The target was a bacterial DUF7660 domain-containing protein.

Target sequence: MELHDLLDQVNDDQTFLRFARALMANRAATSPNGMDWQNNTIEGFLESAIAWAEDSEFGISQGLQPSNSWQQFAAFLYCGKIYE

Starting nanobody, numbered sequentially along its chain: QVQLVESGGGVVQAGGSLRLSCAASGSIRYILIMAWYRQAPGNVRRLVAAIFSGNGDTNYEDSVRGRFTISRDNAENTVSLQMNSLKPEDTAIYYCNVQAELADRPKLSNSWGQGTQVTVSS

Every structure and every effect on binding described here was computed by a predictive model, and none was measured.

## Design 1: F52D

In the starting nanobody, which served as the first template, F52 in CDR2 rested against target L64 and Q71. Once F52D was introduced, the predicted interaction weakened, and the change was dropped. The binder could no longer be placed reliably. A short, charged aspartate was probably a poor substitute for a ring covering the hydrophobic L64.

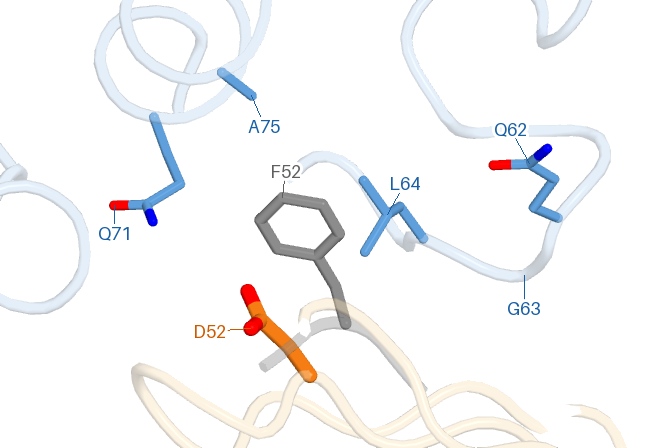
F52D beside target Q62, G63, L64, Q71 and A75, with the old side chain in gray, the new one in orange and target residues in blue. These views use one predicted model apiece and draw its polar contacts as dashes; only those that persist from model to model count as bonds in the text.

## Design 2: L108T

L108 in CDR3 made a backbone-to-backbone hydrogen bond with target I82 and packed against I82 and Y83. Introduced into the binder, L108T compromised the predicted affinity, so leucine stayed. No dependable structure emerged. Threonine can make the same backbone bond, which suggested that the larger, nonpolar side chain of leucine mattered.

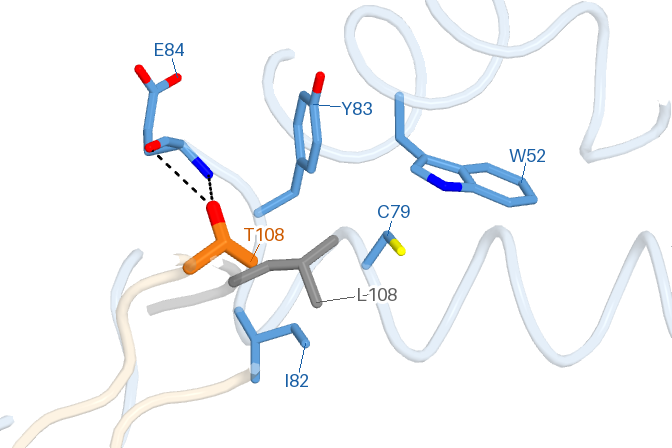
L108T among target W52, C79, I82, Y83 and E84.

## Design 3: G54A

G54 in CDR2 only grazed target D8 and Q71. For G54A, predicted affinity was similar to that of the template, which was retained. The alanine still brushed D8, while binder D57 lost its hydrogen bond to target N68. There seemed to be room for a methyl group here, but little for it to engage.

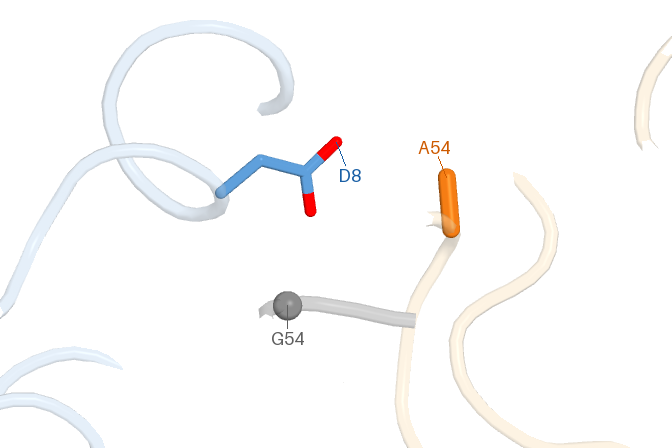
G54A near target D8, with the old binder overlaid on the new pose.

## Design 4: Y30L

Y30 in CDR1 lay against target H4, L7, D8 and Y78 and hydrogen-bonded to D8. Under Y30L, the modelled interface became far weaker, and the change was discarded. The complex was too uncertain to assign contacts. Leucine kept hydrophobic character, but probably could not replace a broad ring bearing a hydrogen-bonding hydroxyl.

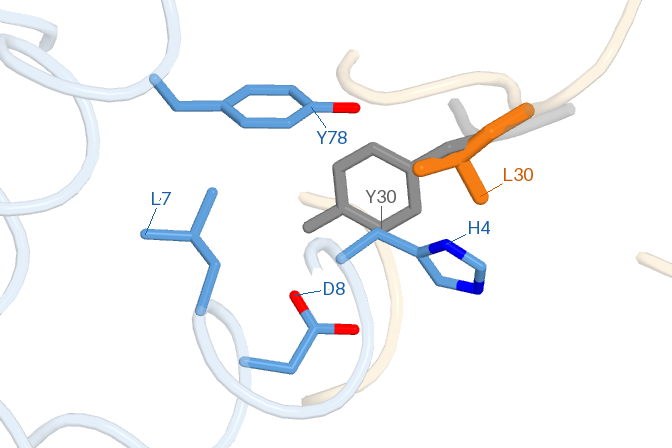
Y30L with target H4, L7, D8 and Y78.

## Design 5: Y30T

The same tyrosine, with its contacts to target H4, L7, D8 and Y78, was next changed to threonine. With Y30T in place, the predicted interaction weakened sharply, again without a trustworthy pose, and Y30 was kept. Threonine's hydroxyl sits close to the backbone and presumably lacked the reach. Together, the two replacements suggested that neither hydrophobicity nor a hydroxyl alone was enough.

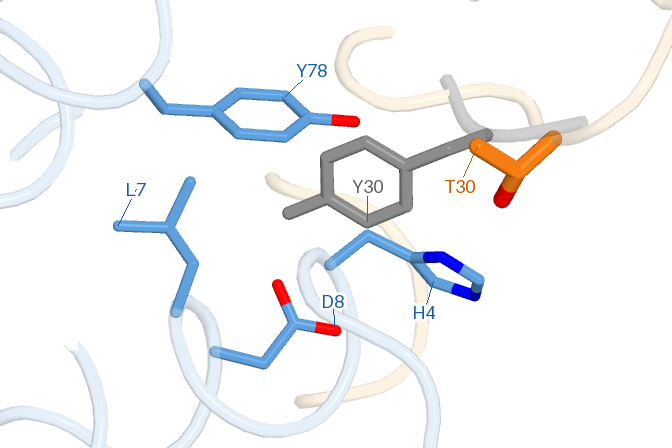
Y30T with target H4, L7, D8 and Y78.

## Design 6: K107R

K107 in CDR3 leaned on target E84. Putting K107R into the binder conserved the predicted affinity, and the template did not change. Arginine kept the contact and added a salt bridge to E84. The charge pair may have gained little over the interactions that both groups could already make with water.

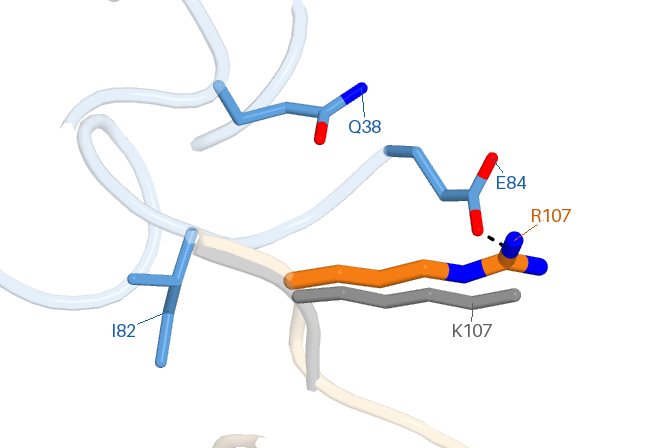
K107R alongside target Q38, I82 and E84.

## Design 7: S53D

S53 in CDR2 made only glancing contact with target D8. The S53D variant had lower predicted affinity than the template and was set aside. Its position on the target was unresolved, but repulsion between the new aspartate and D8 was a plausible cause.

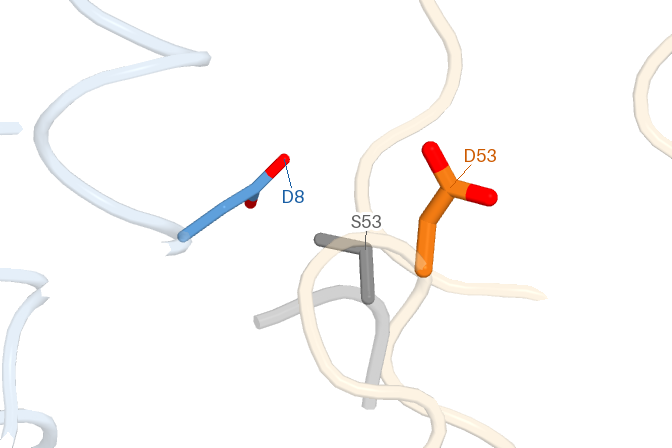
S53D near target D8.

## Design 8: I33G

I33 in CDR1 packed against target Q62. Under I33G, which removed the side chain altogether, the predicted interface became stronger, and this design became the template.

Glycine scarcely reached Q62, and binder Q99 lost its hydrogen bond to that residue. Elsewhere, binder L32 now packed against target W52, and binder N59 gained hydrogen bonds to target Q65 and the backbone of L64. The branched isoleucine may have kept neighboring residues from settling onto the target, or glycine may have let the loop adopt a better-fitting shape.

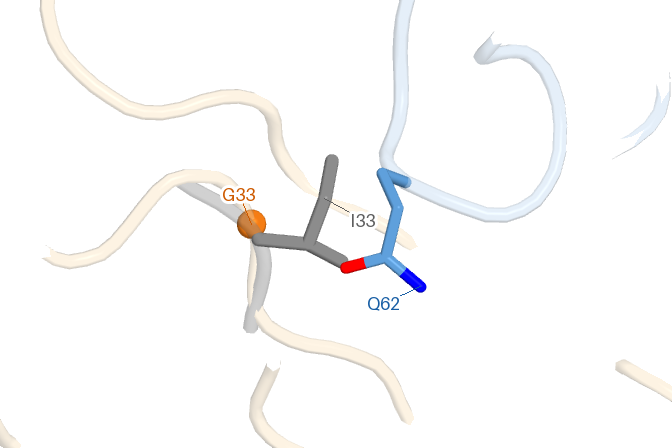
I33G next to target Q62.

## Design 9: E101F

E101 in CDR3 hydrogen-bonded to target Y78 and touched both Y78 and I82. Once E101F was added to the I33G template, the predicted interaction weakened greatly, and the change was rejected. No credible complex was obtained. Although both target residues offer hydrophobic surface, phenylalanine could not replace the hydrogen bond, and its rigid ring may also have crowded the site.

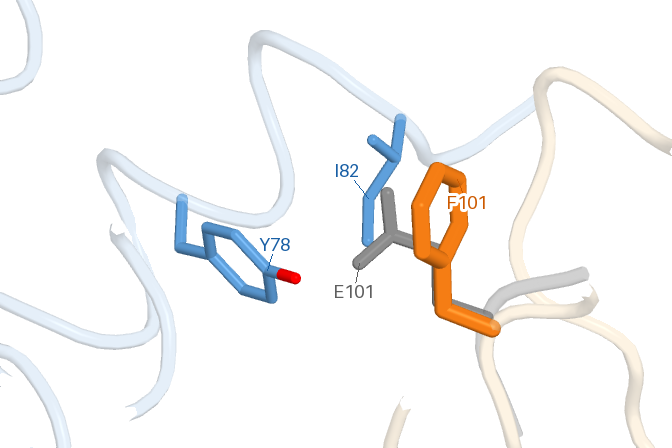
E101F beside target Y78 and I82.

## Design 10: I51V

I51 in CDR2 lay just within reach of target Q62 and G63. Introducing I51V left the expected affinity about the same, and the template stood. Valine made the same faint contacts, so the methyl group that was removed had probably contributed little to the interface.

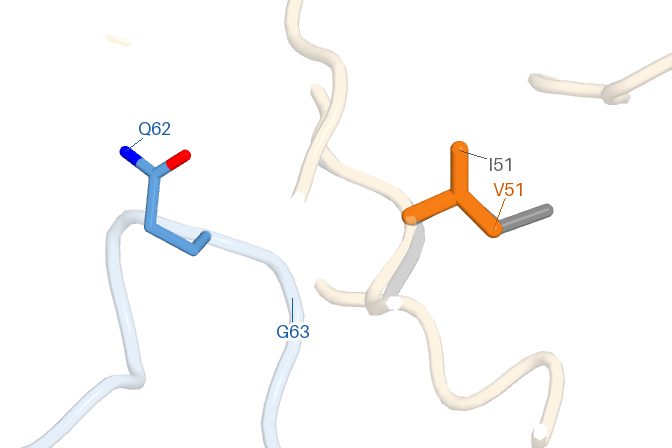
I51V near target Q62 and G63.

## Design 11: P106L

P106 in CDR3 sat against a target loop at D36, W37 and Q38. Predicted affinity for P106L was lower than for the template, so proline was retained.

Leucine contacted target M35 and D36, giving up W37 and Q38. Binder Q99 gained a hydrogen bond to target W52 and binder K107 met target Q38, while binder E101 stopped packing against target Y78. These mixed shifts gave no single cause, but proline's compact, rigid ring may have shaped CDR3 to fit the target loop.

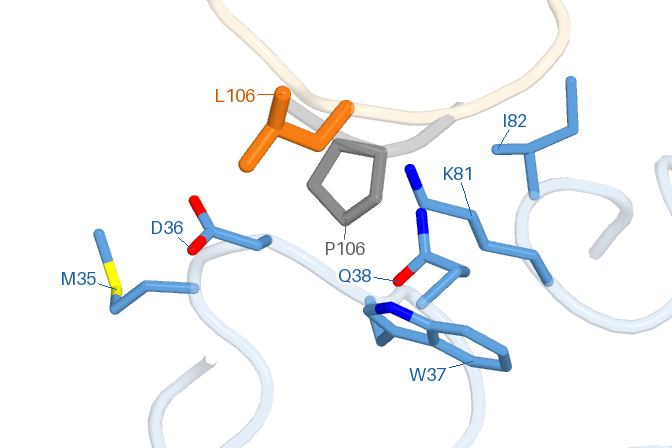
P106L with target M35, D36, W37, Q38, K81 and I82.

## Design 12: R29T

R29 in CDR1 rested on target H4. Under R29T, the computed interface became weaker, and the change was not kept. Threonine traded that packing for a backbone hydrogen bond to H4. Farther away, binder K107 picked up target Q38, but binder E101 lost its packing against target Y78 and I82. The shorter side chain may have let the binder shift, loosening part of CDR3.

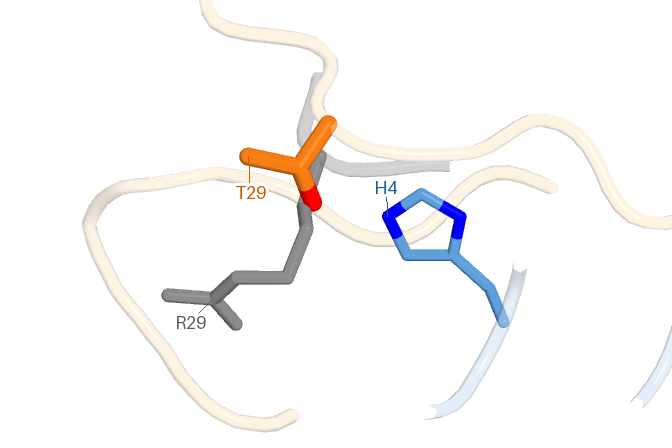
R29T beside target H4.

## Design 13: I51L

Binder I51, at the fringe of target Q62 and G63, was changed to its isomer leucine. With I51L introduced, the predicted interaction persisted essentially unaltered, and isoleucine stayed. The contacts remained marginal. As with valine, the exact shape of this aliphatic side chain appeared to matter little.

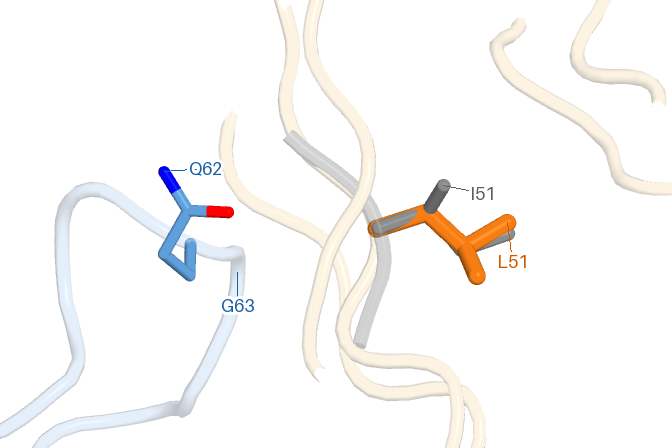
I51L near target Q62 and G63.

## Design 14: L32N

L32 in CDR1 had packed against target W52 since the I33G change. Placed in the binder, L32N reduced the predicted affinity and was not carried forward.

Asparagine left W52 and only skimmed target Q62 and Y78, while binder Y30 lost its packing against target L7, D8 and Y78. New contacts from binder L47 and A50 to target S61, and from binder N59 to target I60, did not compensate. Leucine probably suited the tryptophan's nonpolar surface better than an amide did, and may have helped position Y30.

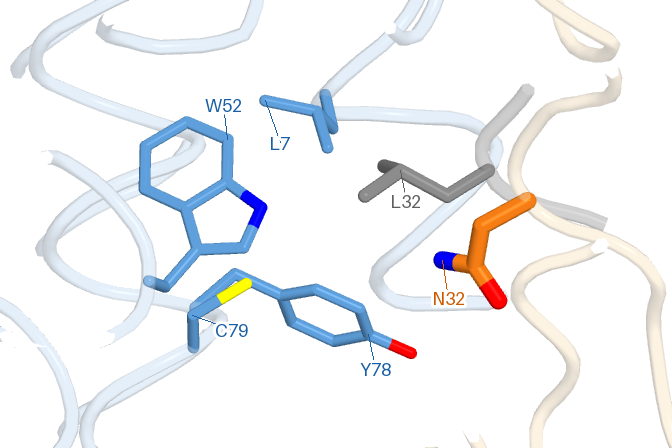
L32N among target L7, W52, Y78 and C79.

## Design 15: L108V

Binder L108 still held its backbone bond to target I82 and lay against I82 and Y83. The L108V variant showed lower predicted affinity than the template and was dropped. Valine preserved those contacts, but binder L32 came away from target W52, and binder E101 no longer packed against target Y78. The local contacts did not explain the decline, although a shorter, beta-branched residue might have altered how the binder sat.

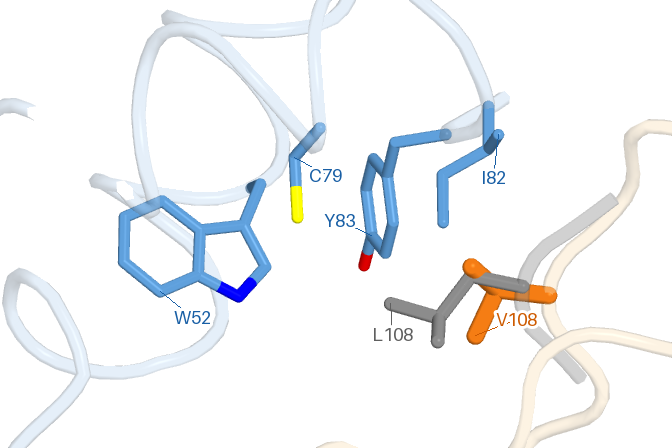
L108V with target W52, C79, I82 and Y83.

## Design 16: L108R

The same leucine, on target I82 and Y83, was then replaced with a long, charged residue. Under L108R, the modelled interface became weaker, leaving the template in place.

Arginine kept the backbone bond and the Y83 contact but stopped packing against I82. Binder L32 also lost target W52, and binder N97 lost a hydrogen bond to target Q62. Taken with threonine and valine, this suggested that the site favored both the shape and the nonpolar character of leucine.

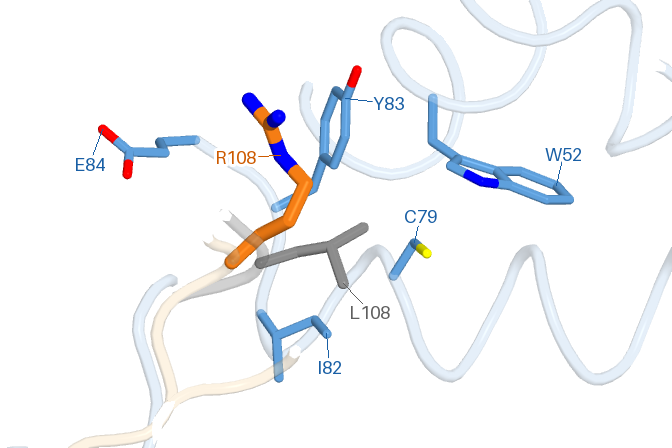
L108R with target W52, C79, I82, Y83 and E84.

## Design 17: D57N

D57 in CDR2 touched target Q65 and hydrogen-bonded to target N68. Once D57N was introduced, the predicted interaction strengthened, and the change joined I33G in the template.

Asparagine stayed against Q65 and hydrogen-bonded to it in place of N68. Binder L47 and A50 gained packing against target S61, as did binder N59 against target I60. In exchange, N59 gave up its own bond to Q65, and packing was lost between binder Y30 and target L7 and between binder E101 and target Y78. A neutral amide can both donate and accept hydrogen bonds and costs less to bury than a carboxylate, which probably suited the glutamine.

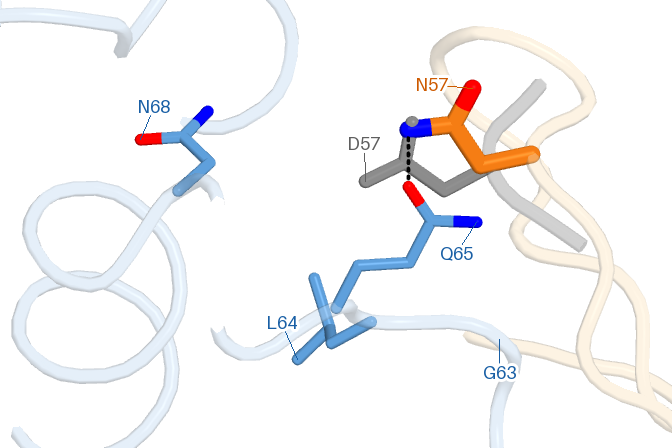
D57N beside target G63, L64, Q65 and N68.

## Design 18: N59F

N59 in CDR2 hydrogen-bonded to the backbone of target I60 and L64 and packed against I60 and G63. Introduced into the new template, N59F compromised the expected affinity and was discarded. Phenylalanine retained only the I60 packing, and binder N57 lost its bond to target Q65. This stretch of target backbone seemed to need a small polar partner.

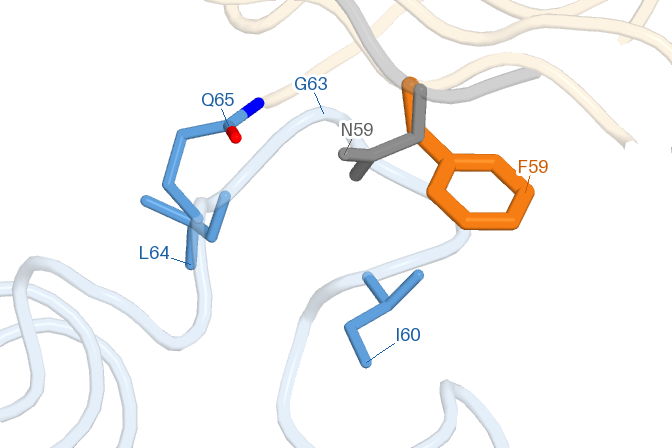
N59F with target I60, G63, L64 and Q65.

## Design 19: K107R

In this template, binder K107 only brushed target Q38 and I82. For K107R, predicted affinity was similar to the template's, and lysine was kept. Arginine again lay against target E84 and formed a salt bridge with it. That bridge had now brought no clear gain in two backgrounds, possibly because water competed for both charges.

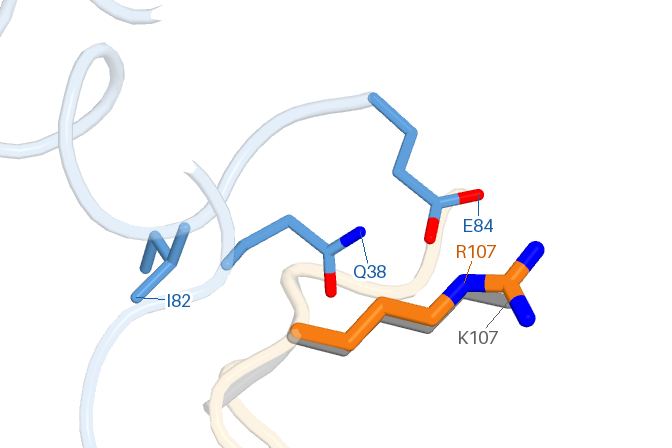
K107R alongside target Q38, I82 and E84.

## The resulting design

The best design carried I33G and D57N. It was predicted to bind far better than the starting nanobody, although confidence in its modelled interface was only moderate.

Final sequence: QVQLVESGGGVVQAGGSLRLSCAASGSIRYILGMAWYRQAPGNVRRLVAAIFSGNGNTNYEDSVRGRFTISRDNAENTVSLQMNSLKPEDTAIYYCNVQAELADRPKLSNSWGQGTQVTVSS

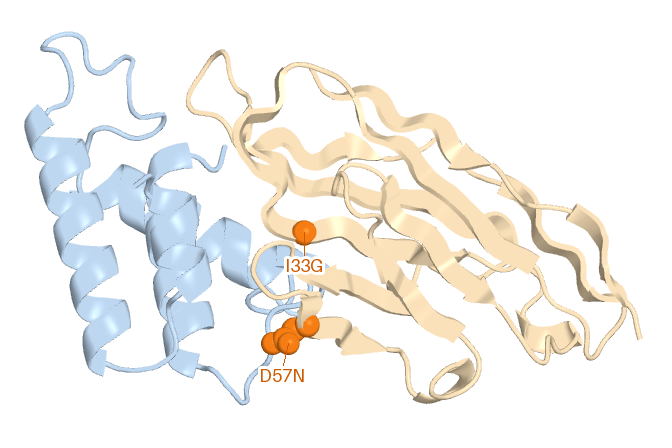
The whole final complex, with the target in pale blue, the binder in pale orange and the side chains that differ from the start as orange spheres.

## What the predictions favored

In CDR1, the predictions favored tyrosine at position 30, packed against target H4 and Y78 and hydrogen-bonded to D8, and a nonpolar leucine at 32 against target W52. They preferred arginine to threonine at 29, and glycine to isoleucine at 33, apparently because it let other residues fit better.

In CDR2, they favored an aromatic ring at 52 against target L64 and Q71, with neutral amides at 57 and 59 to bond with target Q65 and the backbone of I60 and L64. In CDR3, they favored glutamate at 101 to bond with target Y78, proline at 106 against target D36 and W37, and leucine at 108 on target I82 and Y83.

Conservative changes at binder positions 51, 54 and 107 made little predicted difference, even when a salt bridge appeared. The predictions argued against aspartate at 52 or 53, a polar residue at 32, a bulky ring at 59, and shorter or charged residues at 108. They argued most strongly against removing the tyrosine at 30 or putting phenylalanine at 101.